Designing a small helical binder for a bacterial BLUF protein

A tryptophan on a loop is the landmark of our site. Near it, strands and helices form a largely hydrophobic surface, interrupted by an arginine and a few other polar residues. The target is a bacterial BLUF domain-containing protein, and our binder is a miniprotein of 79 residues. Every structure and outcome here comes from computation, and nothing has been measured in the laboratory.

Here is the target: MKRIRYISSFAKPMTQADIQNIAEQAQQYNKEHGITGMLVASGTLFFQIIEGPEGTIDSLYSNIERDPRHTNVLLLSSESGDIDRICPDWSMHKIDLSLMEQEKVAPIKVLLQMVFTQSQLVENAINALERYAWGEFISIDATE

And here is the starting binder: MSLAEFEKKLEELRNFLKSAKSAYESSSSDDDGDDFYVYFFGDDDDDDAARELKILLDIMQVLLDFAEENFEKLVRLSQ

The two are predicted to dock like this:
Amino acid sequence: MKRIRYISSFAKPMTQADIQNIAEQAQQYNKEHGITGMLVASGTLFFQIIEGPEGTIDSLYSNIERDPRHTNVLLLSSESGDIDRICPDWSMHKIDLSLMEQEKVAPIKVLLQMVFTQSQLVENAINALERYAWGEFISIDATE
Amino acid sequence: MSLAEFEKKLEELRNFLKSAKSAYESSSSDDDGDDFYVYFFGDDDDDDAARELKILLDIMQVLLDFAEENFEKLVRLSQ
Repeated sequence: MKRIRYISSFAKPMTQADIQNIAEQAQQYNKEHGITGMLVASGTLFFQIIEGPEGTIDSLYSNIERDPRHTNVLLLSSESGDIDRICPDWSMHKIDLSLMEQEKVAPIKVLLQMVFTQSQLVENAINALERYAWGEFISIDATE
Repeated sequence: MSLAEFEKKLEELRNFLKSAKSAYESSSSDDDGDDFYVYFFGDDDDDDAARELKILLDIMQVLLDFAEENFEKLVRLSQ
């Protein structure tokens, strides 16, 4: 049994119909594969929880990572072993934060945006350091 | 957002989550200021509402833990 939590993003905000279609496709797939889960939508960001057989979850996440529709996929947590489901009876439960009273959901929206934005800053800084080190290495390399 | 602002915001959200979890655990907060469950879902007796709140609190905890990890990385990278 395995459970993962991840954020994914799309290039532009999703319509209500887009979010519904994503949830419905996930519900169908999850029902067929013994997966339960939950989707929280906020603008272009989706927070998802999926749980099921470990091999099935690993295969699904690998496909999500390769899906060109996502601009970024960020794994937040991974749990495996003898664990109980937290989304039993839900093939993919949808919560769209844009449809709720905004002052009530503001803390979750802020956290979601903070995690995504700051993770991009960390990734960009690491990539810049790698490019700098690589450029410095090439500049020196001709003599070593 | 600066690293100082980021850290301050994390502390505010952590305190909010701590209060929300305490209110959820007591489940019968009188009408003082700790009616987080009623604030989020109203006072309906919908079984899904209670489960959604528990999961939303889990989501917030996971996000806070990850945000703190990001903060630590940003501090190290700024050195």

The binder's third helix makes most of the contacts, running from that tryptophan, W90, across the target's strands to its helical residues Q118 and V122. The first helix leans on target P107, L111 and M114, and the second touches target K104. Every change we discuss is in the binder.

Design 1. We begin with R51I, early in the third helix, and computed binding stays about level. Arginine and isoleucine both rest against target W90, which suggests that this contact needs some hydrocarbon surface but no positive charge. The starting binder remains the running best.

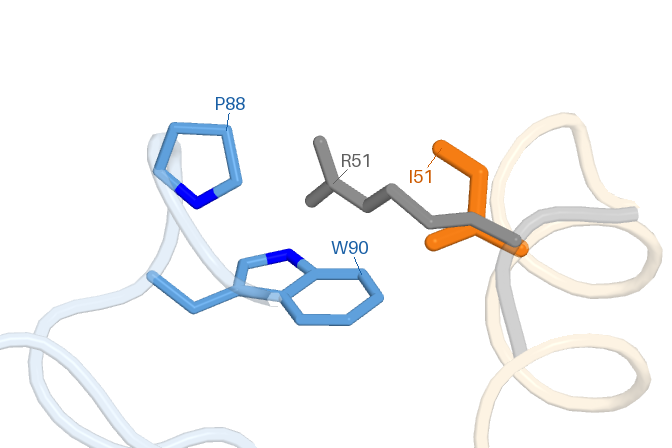
R51I is shown with the old side chain in gray, the new one in orange, and target P88 and W90 in blue. Only one of the repeated predictions is pictured each time, with dashes for its possible hydrogen bonds; the text follows the consensus of the predictions, so the two can differ.

Design 2. Next, L13M in the first helix comes with R51Y, and the score hardly moves. Methionine keeps the leucine's contact with target L111 but trades P107 and M114 for V110, while tyrosine lies against target W90. Both positions seem to allow some variety. Neither change is kept.

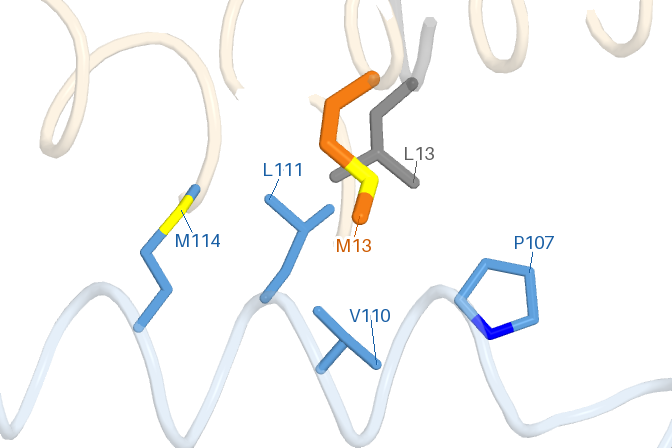
L13M appears beside target P107, V110, L111 and M114.

Design 3. L63Y, in the middle of the third helix, brings a large predicted loss. The leucine nestles among target F47, L111, L112 and V115, whereas with tyrosine the binder cannot be placed reliably. This hydrophobic pocket probably has trouble accommodating a larger ring with a polar tip, and the leucine stays.

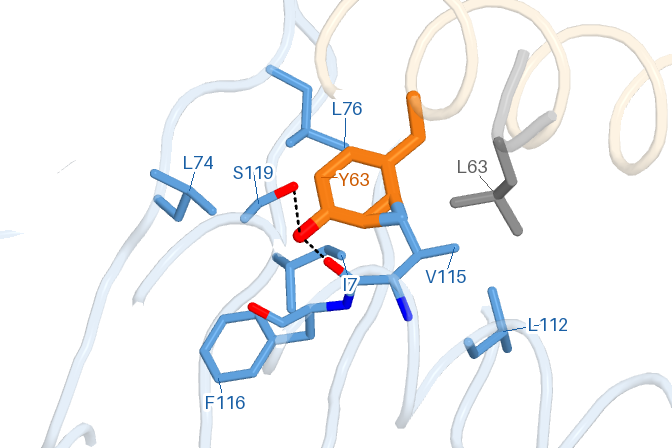
L63Y is seen with target residues including I7, L76, L112 and V115.

Design 4. With I59Y and L74D, both in the third helix, the binder is predicted to bind more weakly. The isoleucine had touched target F47 and I49, and the leucine target Q118, L121 and V122. The new arrangement is too uncertain to read. Crowding against the strands or a carboxylate beside hydrophobic residues could each be responsible, and we drop both changes.

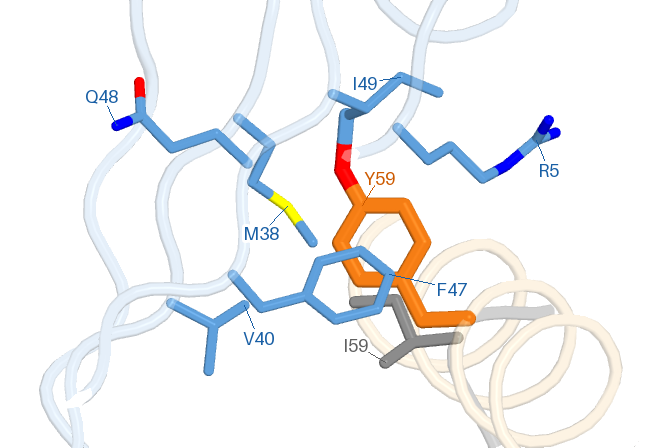
I59Y is drawn near target M38, V40, F47 and I49.

Design 5. Y39A, in the second helix, leaves predicted binding essentially unchanged. The packing against target K104 disappears, but a hydrogen bond to that residue survives because it uses the backbone. The ring apparently adds little. We stay with the starting binder.

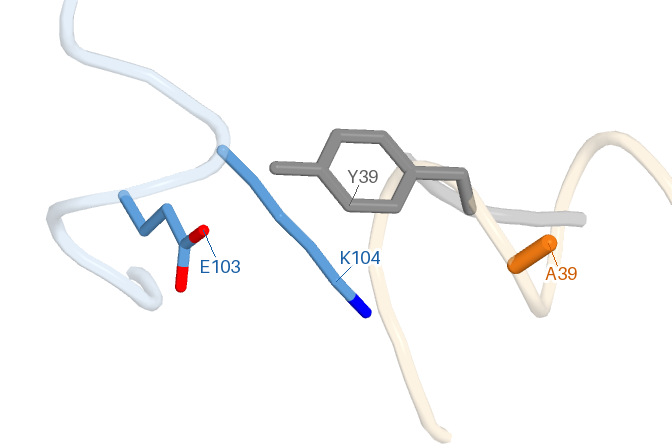
Y39A is shown next to target E103 and K104.

Design 6. With L63R, computed binding goes sharply down. The leucine's snug place among target F47, L111, L112 and V115 gives way to a complex with no dependable geometry. Burying a charge is costly, and nearby target R5 may repel a second arginine. The change is discarded.

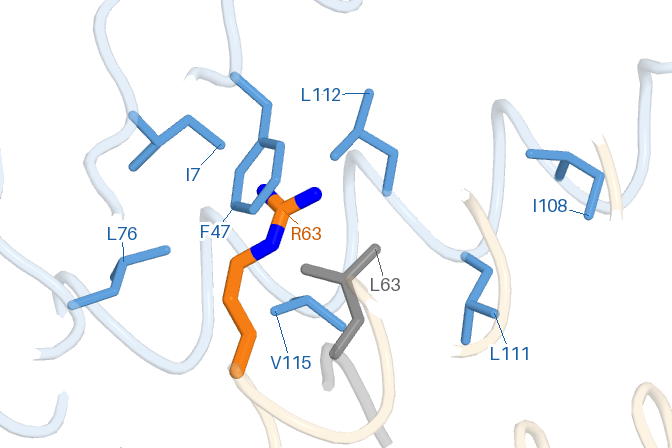
L63R appears with target F47, L111, L112 and V115.

Design 7. N70L, toward the end of the third helix, gives a large predicted gain. Asparagine had touched target Q118 and formed a hydrogen bond with S119. Leucine gives up that bond, stays against both residues, and also reaches target V115 and V122. Covering those valines is probably worth more than a polar interaction that water can also supply. This becomes the running best.

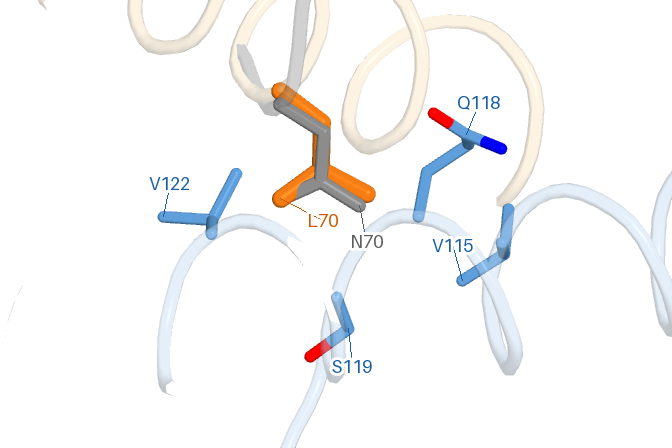
N70L is pictured against target V115, Q118, S119 and V122.

Design 8. Now come I55L and I59M, one helical turn apart, and the binder is predicted to bind more tightly. Leucine keeps target M38 and W90 and adds I86. At position 59, isoleucine touches target M38 and F47 in the running best, while methionine reaches V40, F47, I108 and L112. Its flexible chain may better fill the space between the target's strands and helix, though we cannot divide the credit. Both changes enter the running best.

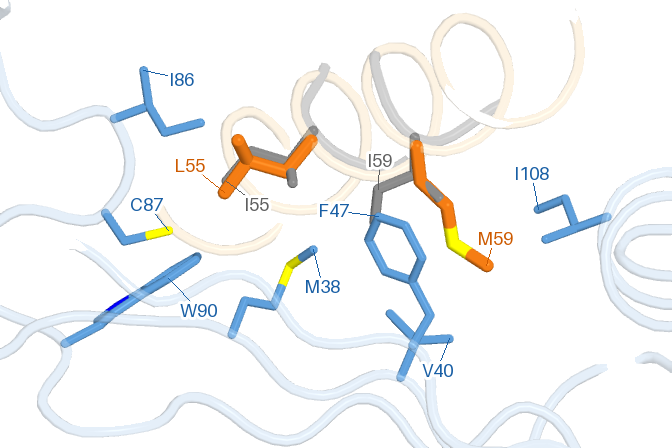
I59M and I55L are shown among target M38, V40, F47, I86, W90 and I108.

Design 9. The combination of L13A, R51E, E52W and D58Q is far inferior by the score. Alanine loses target P107 and only grazes L111. Glutamate at 51 lets go of target P88 and W90. Tryptophan at 52 gains target W90 but forfeits the hydrogen bond to H93, and glutamine at 58 loses the salt bridge to target R5. Any of these losses could matter, and we keep none of the changes.

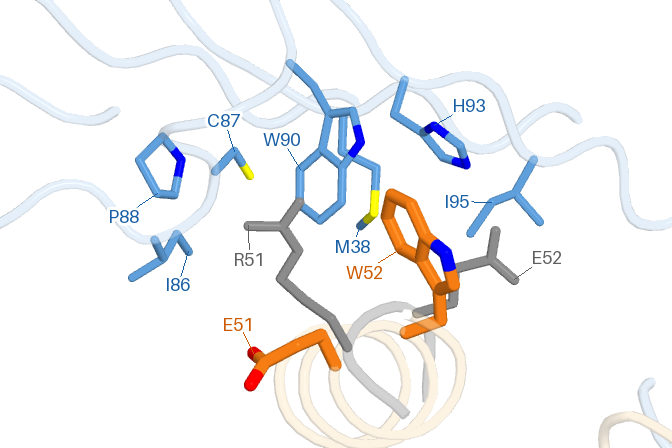
E52W and R51E are drawn with target P88, W90, H93 and I95.

Design 10. F16Q, L17Y, R51K and L74R arrive together, and computed binding goes up. In the first helix, glutamine touches target P107 as phenylalanine did, and position 17 still makes no lasting contact. Lysine at 51 stays on target W90, exchanging a hydrogen bond to the P88 backbone for a salt bridge with D89. Arginine at 74 lies along target L121 and V122 as leucine did, and adds a hydrogen bond to Q118. The new polar pairings are a plausible explanation, although neither is isolated. All four changes join the running best.

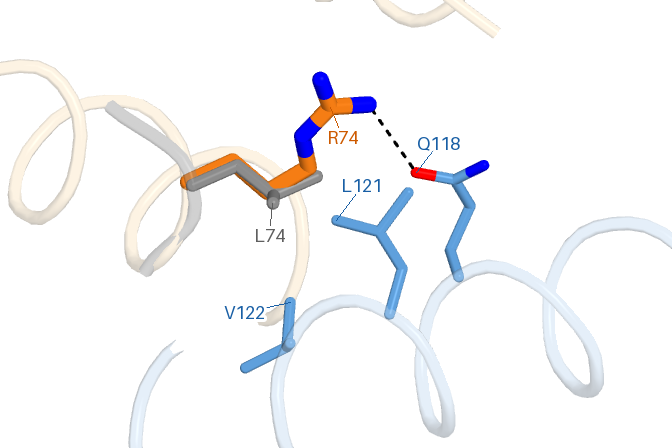
L74R is seen alongside target Q118, L121 and V122.

Design 11. F66Y, in the third helix, produces neither a predicted gain nor a loss. Either ring sits against target L74, L76 and V115, so the hydroxyl seems to find room without adding anything useful. The running best keeps phenylalanine.

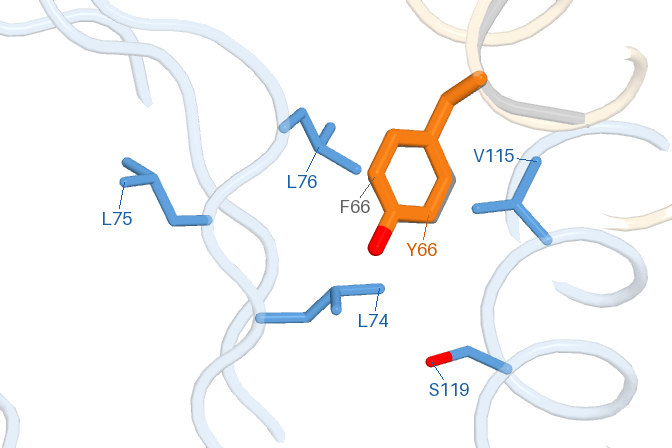
F66Y is shown with target L74, L76 and V115.

Design 12. Pairing V38Y with F66Y leaves computed binding about where it was. Position 38, in the second helix, has no persistent contact with the target as either residue, and the ring at 66 keeps its partners. Binder F41 slips off target M100 at no evident cost. Neither change is carried forward.

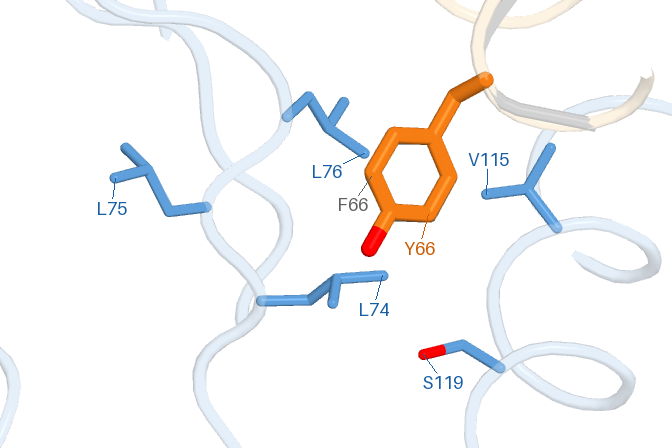
F66Y appears near target L74, L75, L76 and V115.

Design 13. F66Y with K73I scores about the same as the running best. Position 66 packs as before, and at 73, late in the third helix, isoleucine meets target V122 just as lysine did. Lysine's carbon chain may already give that valine enough cover. We adopt neither change.

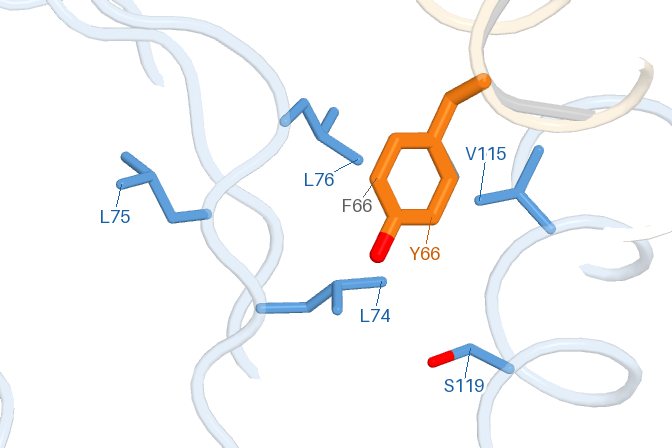
F66Y is pictured with target L74, L76, V115 and S119.

Design 14. D34S with F66Y makes no appreciable difference to predicted binding. Neither aspartate nor serine at 34, in the second helix, holds on to the target, and tyrosine again takes over the contacts of phenylalanine. That negative charge appears dispensable, and the running best stands.

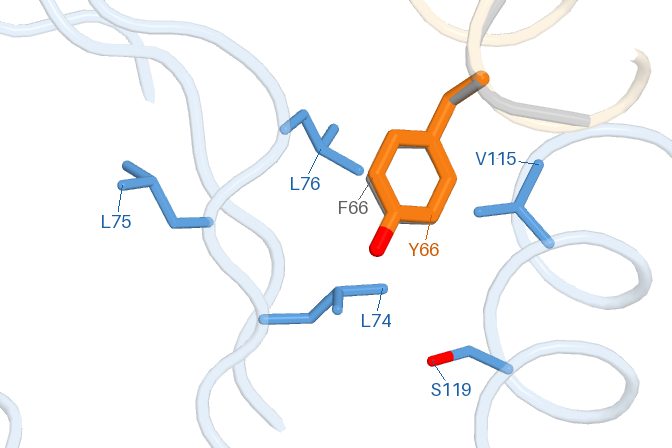
F66Y is drawn beside target L74, L76 and V115.

Design 15. D48W, L55Y, F66S and A67I, all in the third helix, are predicted to make binding much weaker. Beforehand, binder D48 touches target W90, and binder L55 fits among target M38, I86, C87 and W90. Binder F66 covers target L74, L76 and V115, the last of which binder A67 just brushes. Afterward, there is no trustworthy placement to inspect. Enlarging three side chains while removing a ring may spoil the fit, but no single change can be blamed. All are dropped.

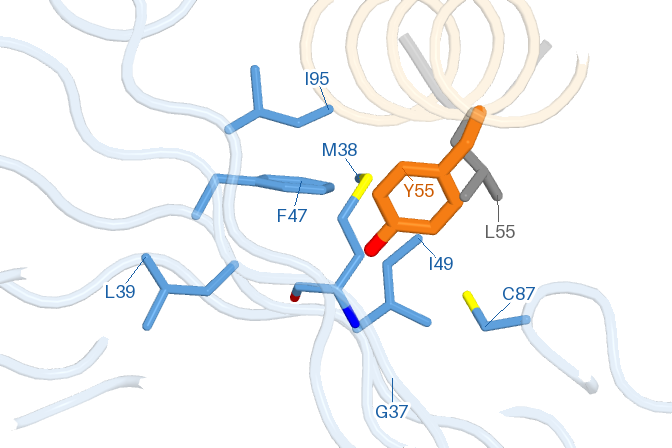
L55Y, laid onto the earlier design's pose, is shown with target M38, F47, I49, C87 and I95.

Design 16. L63E together with F66L gives a predicted loss. Glutamate keeps target F47 and L111 and forms a salt bridge with R5, but loses L112 and V115. The smaller leucine at 66 retains only target L76. The new charge pair apparently fails to make up for the hydrophobic packing surrendered at the two positions, and we keep the running best.

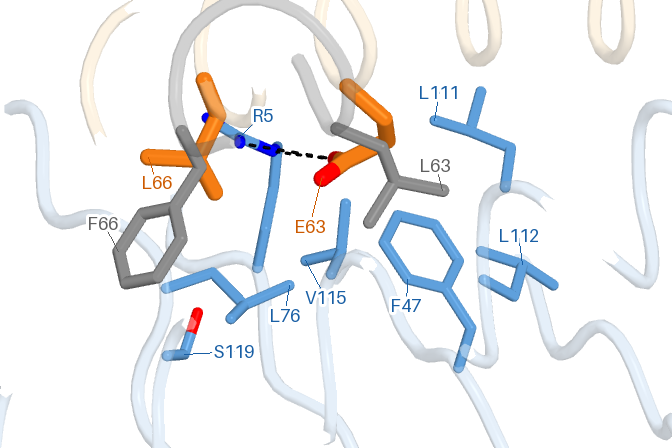
L63E and F66L appear among target R5, F47, L76, L111, L112 and V115.

Design 17. L70N restores the starting residue, and computed binding falls steeply. Asparagine touches only target Q118, leaving V115, S119 and V122. One turn along, binder R74 also loses its hydrogen bond to target Q118 and its contact with L121. This single change mirrors design 7 and suggests that the leucine also steadies its neighbor. We retain L70.

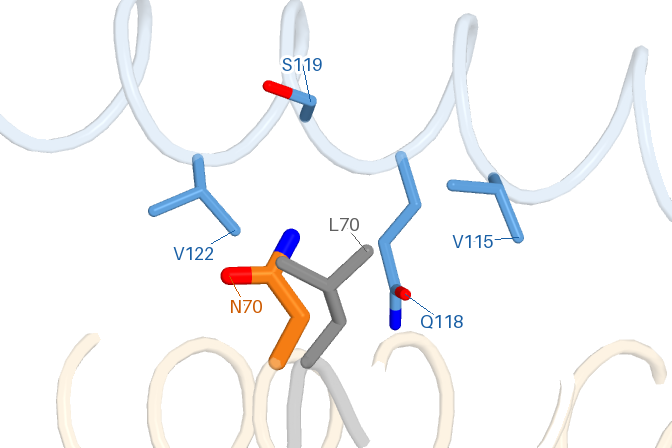
L70N is seen against target V115, Q118, S119 and V122.

Design 18. A binder carrying L13M, L55A, L56M and F66Y is inferior by the score. Alanine at 55 keeps target M38 but no longer reaches I86, C87 or W90. Methionine at 13 swaps target M114 for V110, while positions 56 and 66 keep their partners. Since L13M and F66Y were tolerated earlier, the shortened side chain at 55 is the likeliest cause, though it is not tested alone. None of these changes is kept.

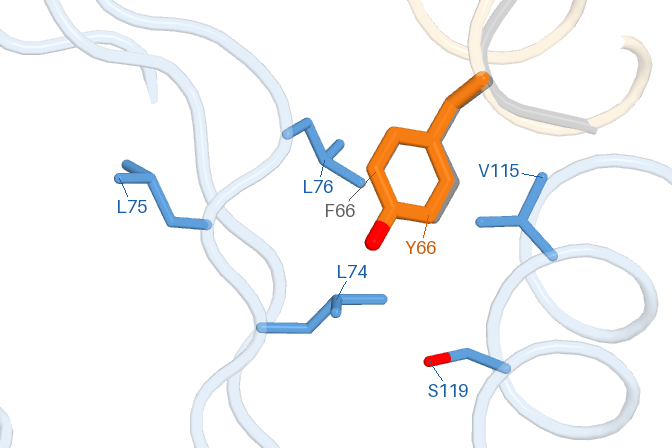
F66Y is shown next to target L74, L76, V115 and S119.

The best overall is design 10, which carries F16Q, L17Y, R51K, I55L, I59M, N70L and L74R. It is predicted to bind far more tightly than the starting binder, and its interface is modelled with confidence.

Its sequence is: MSLAEFEKKLEELRNQYKSAKSAYESSSSDDDGDDFYVYFFGDDDDDDAAKELKLLLDMMQVLLDFAEELFEKRVRLSQ

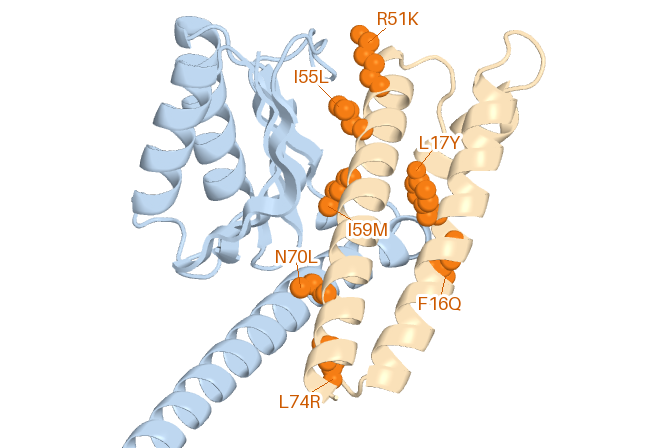
The whole final complex is shown with the target in pale blue, the binder in pale orange, and the side chains that differ from the start as orange spheres.

So what does this target want? The predictions favor a long helix with a closely fitted hydrophobic face. The clearest preferences are leucine at binder position 70, covering target V115 and V122, and leucine at 63, in the pocket around target F47 and L112. Leucine at 55 and methionine at 59 are favored as a pair, and either phenylalanine or tyrosine serves at 66.

Around that face, the best design pairs binder D58 with target R5, binder E52 with target H93, binder K51 with target D89, and binder R74 with target Q118, though their separate worth is unknown. The landmark W90 accepts several partners at binder position 51, and the changes tried in the second helix matter little.

The predictions disfavor tyrosine or arginine at binder position 63 and asparagine at 70. With less certainty, because these changes came in groups, they also argue against glutamate at 63, alanine or tyrosine at 55, tyrosine at 59, aspartate at 74, losing the ring at 66, and breaking the polar pairs at 52 and 58. They favor covering the target's hydrophobic surface with side chains of matching size and keeping charges along its border.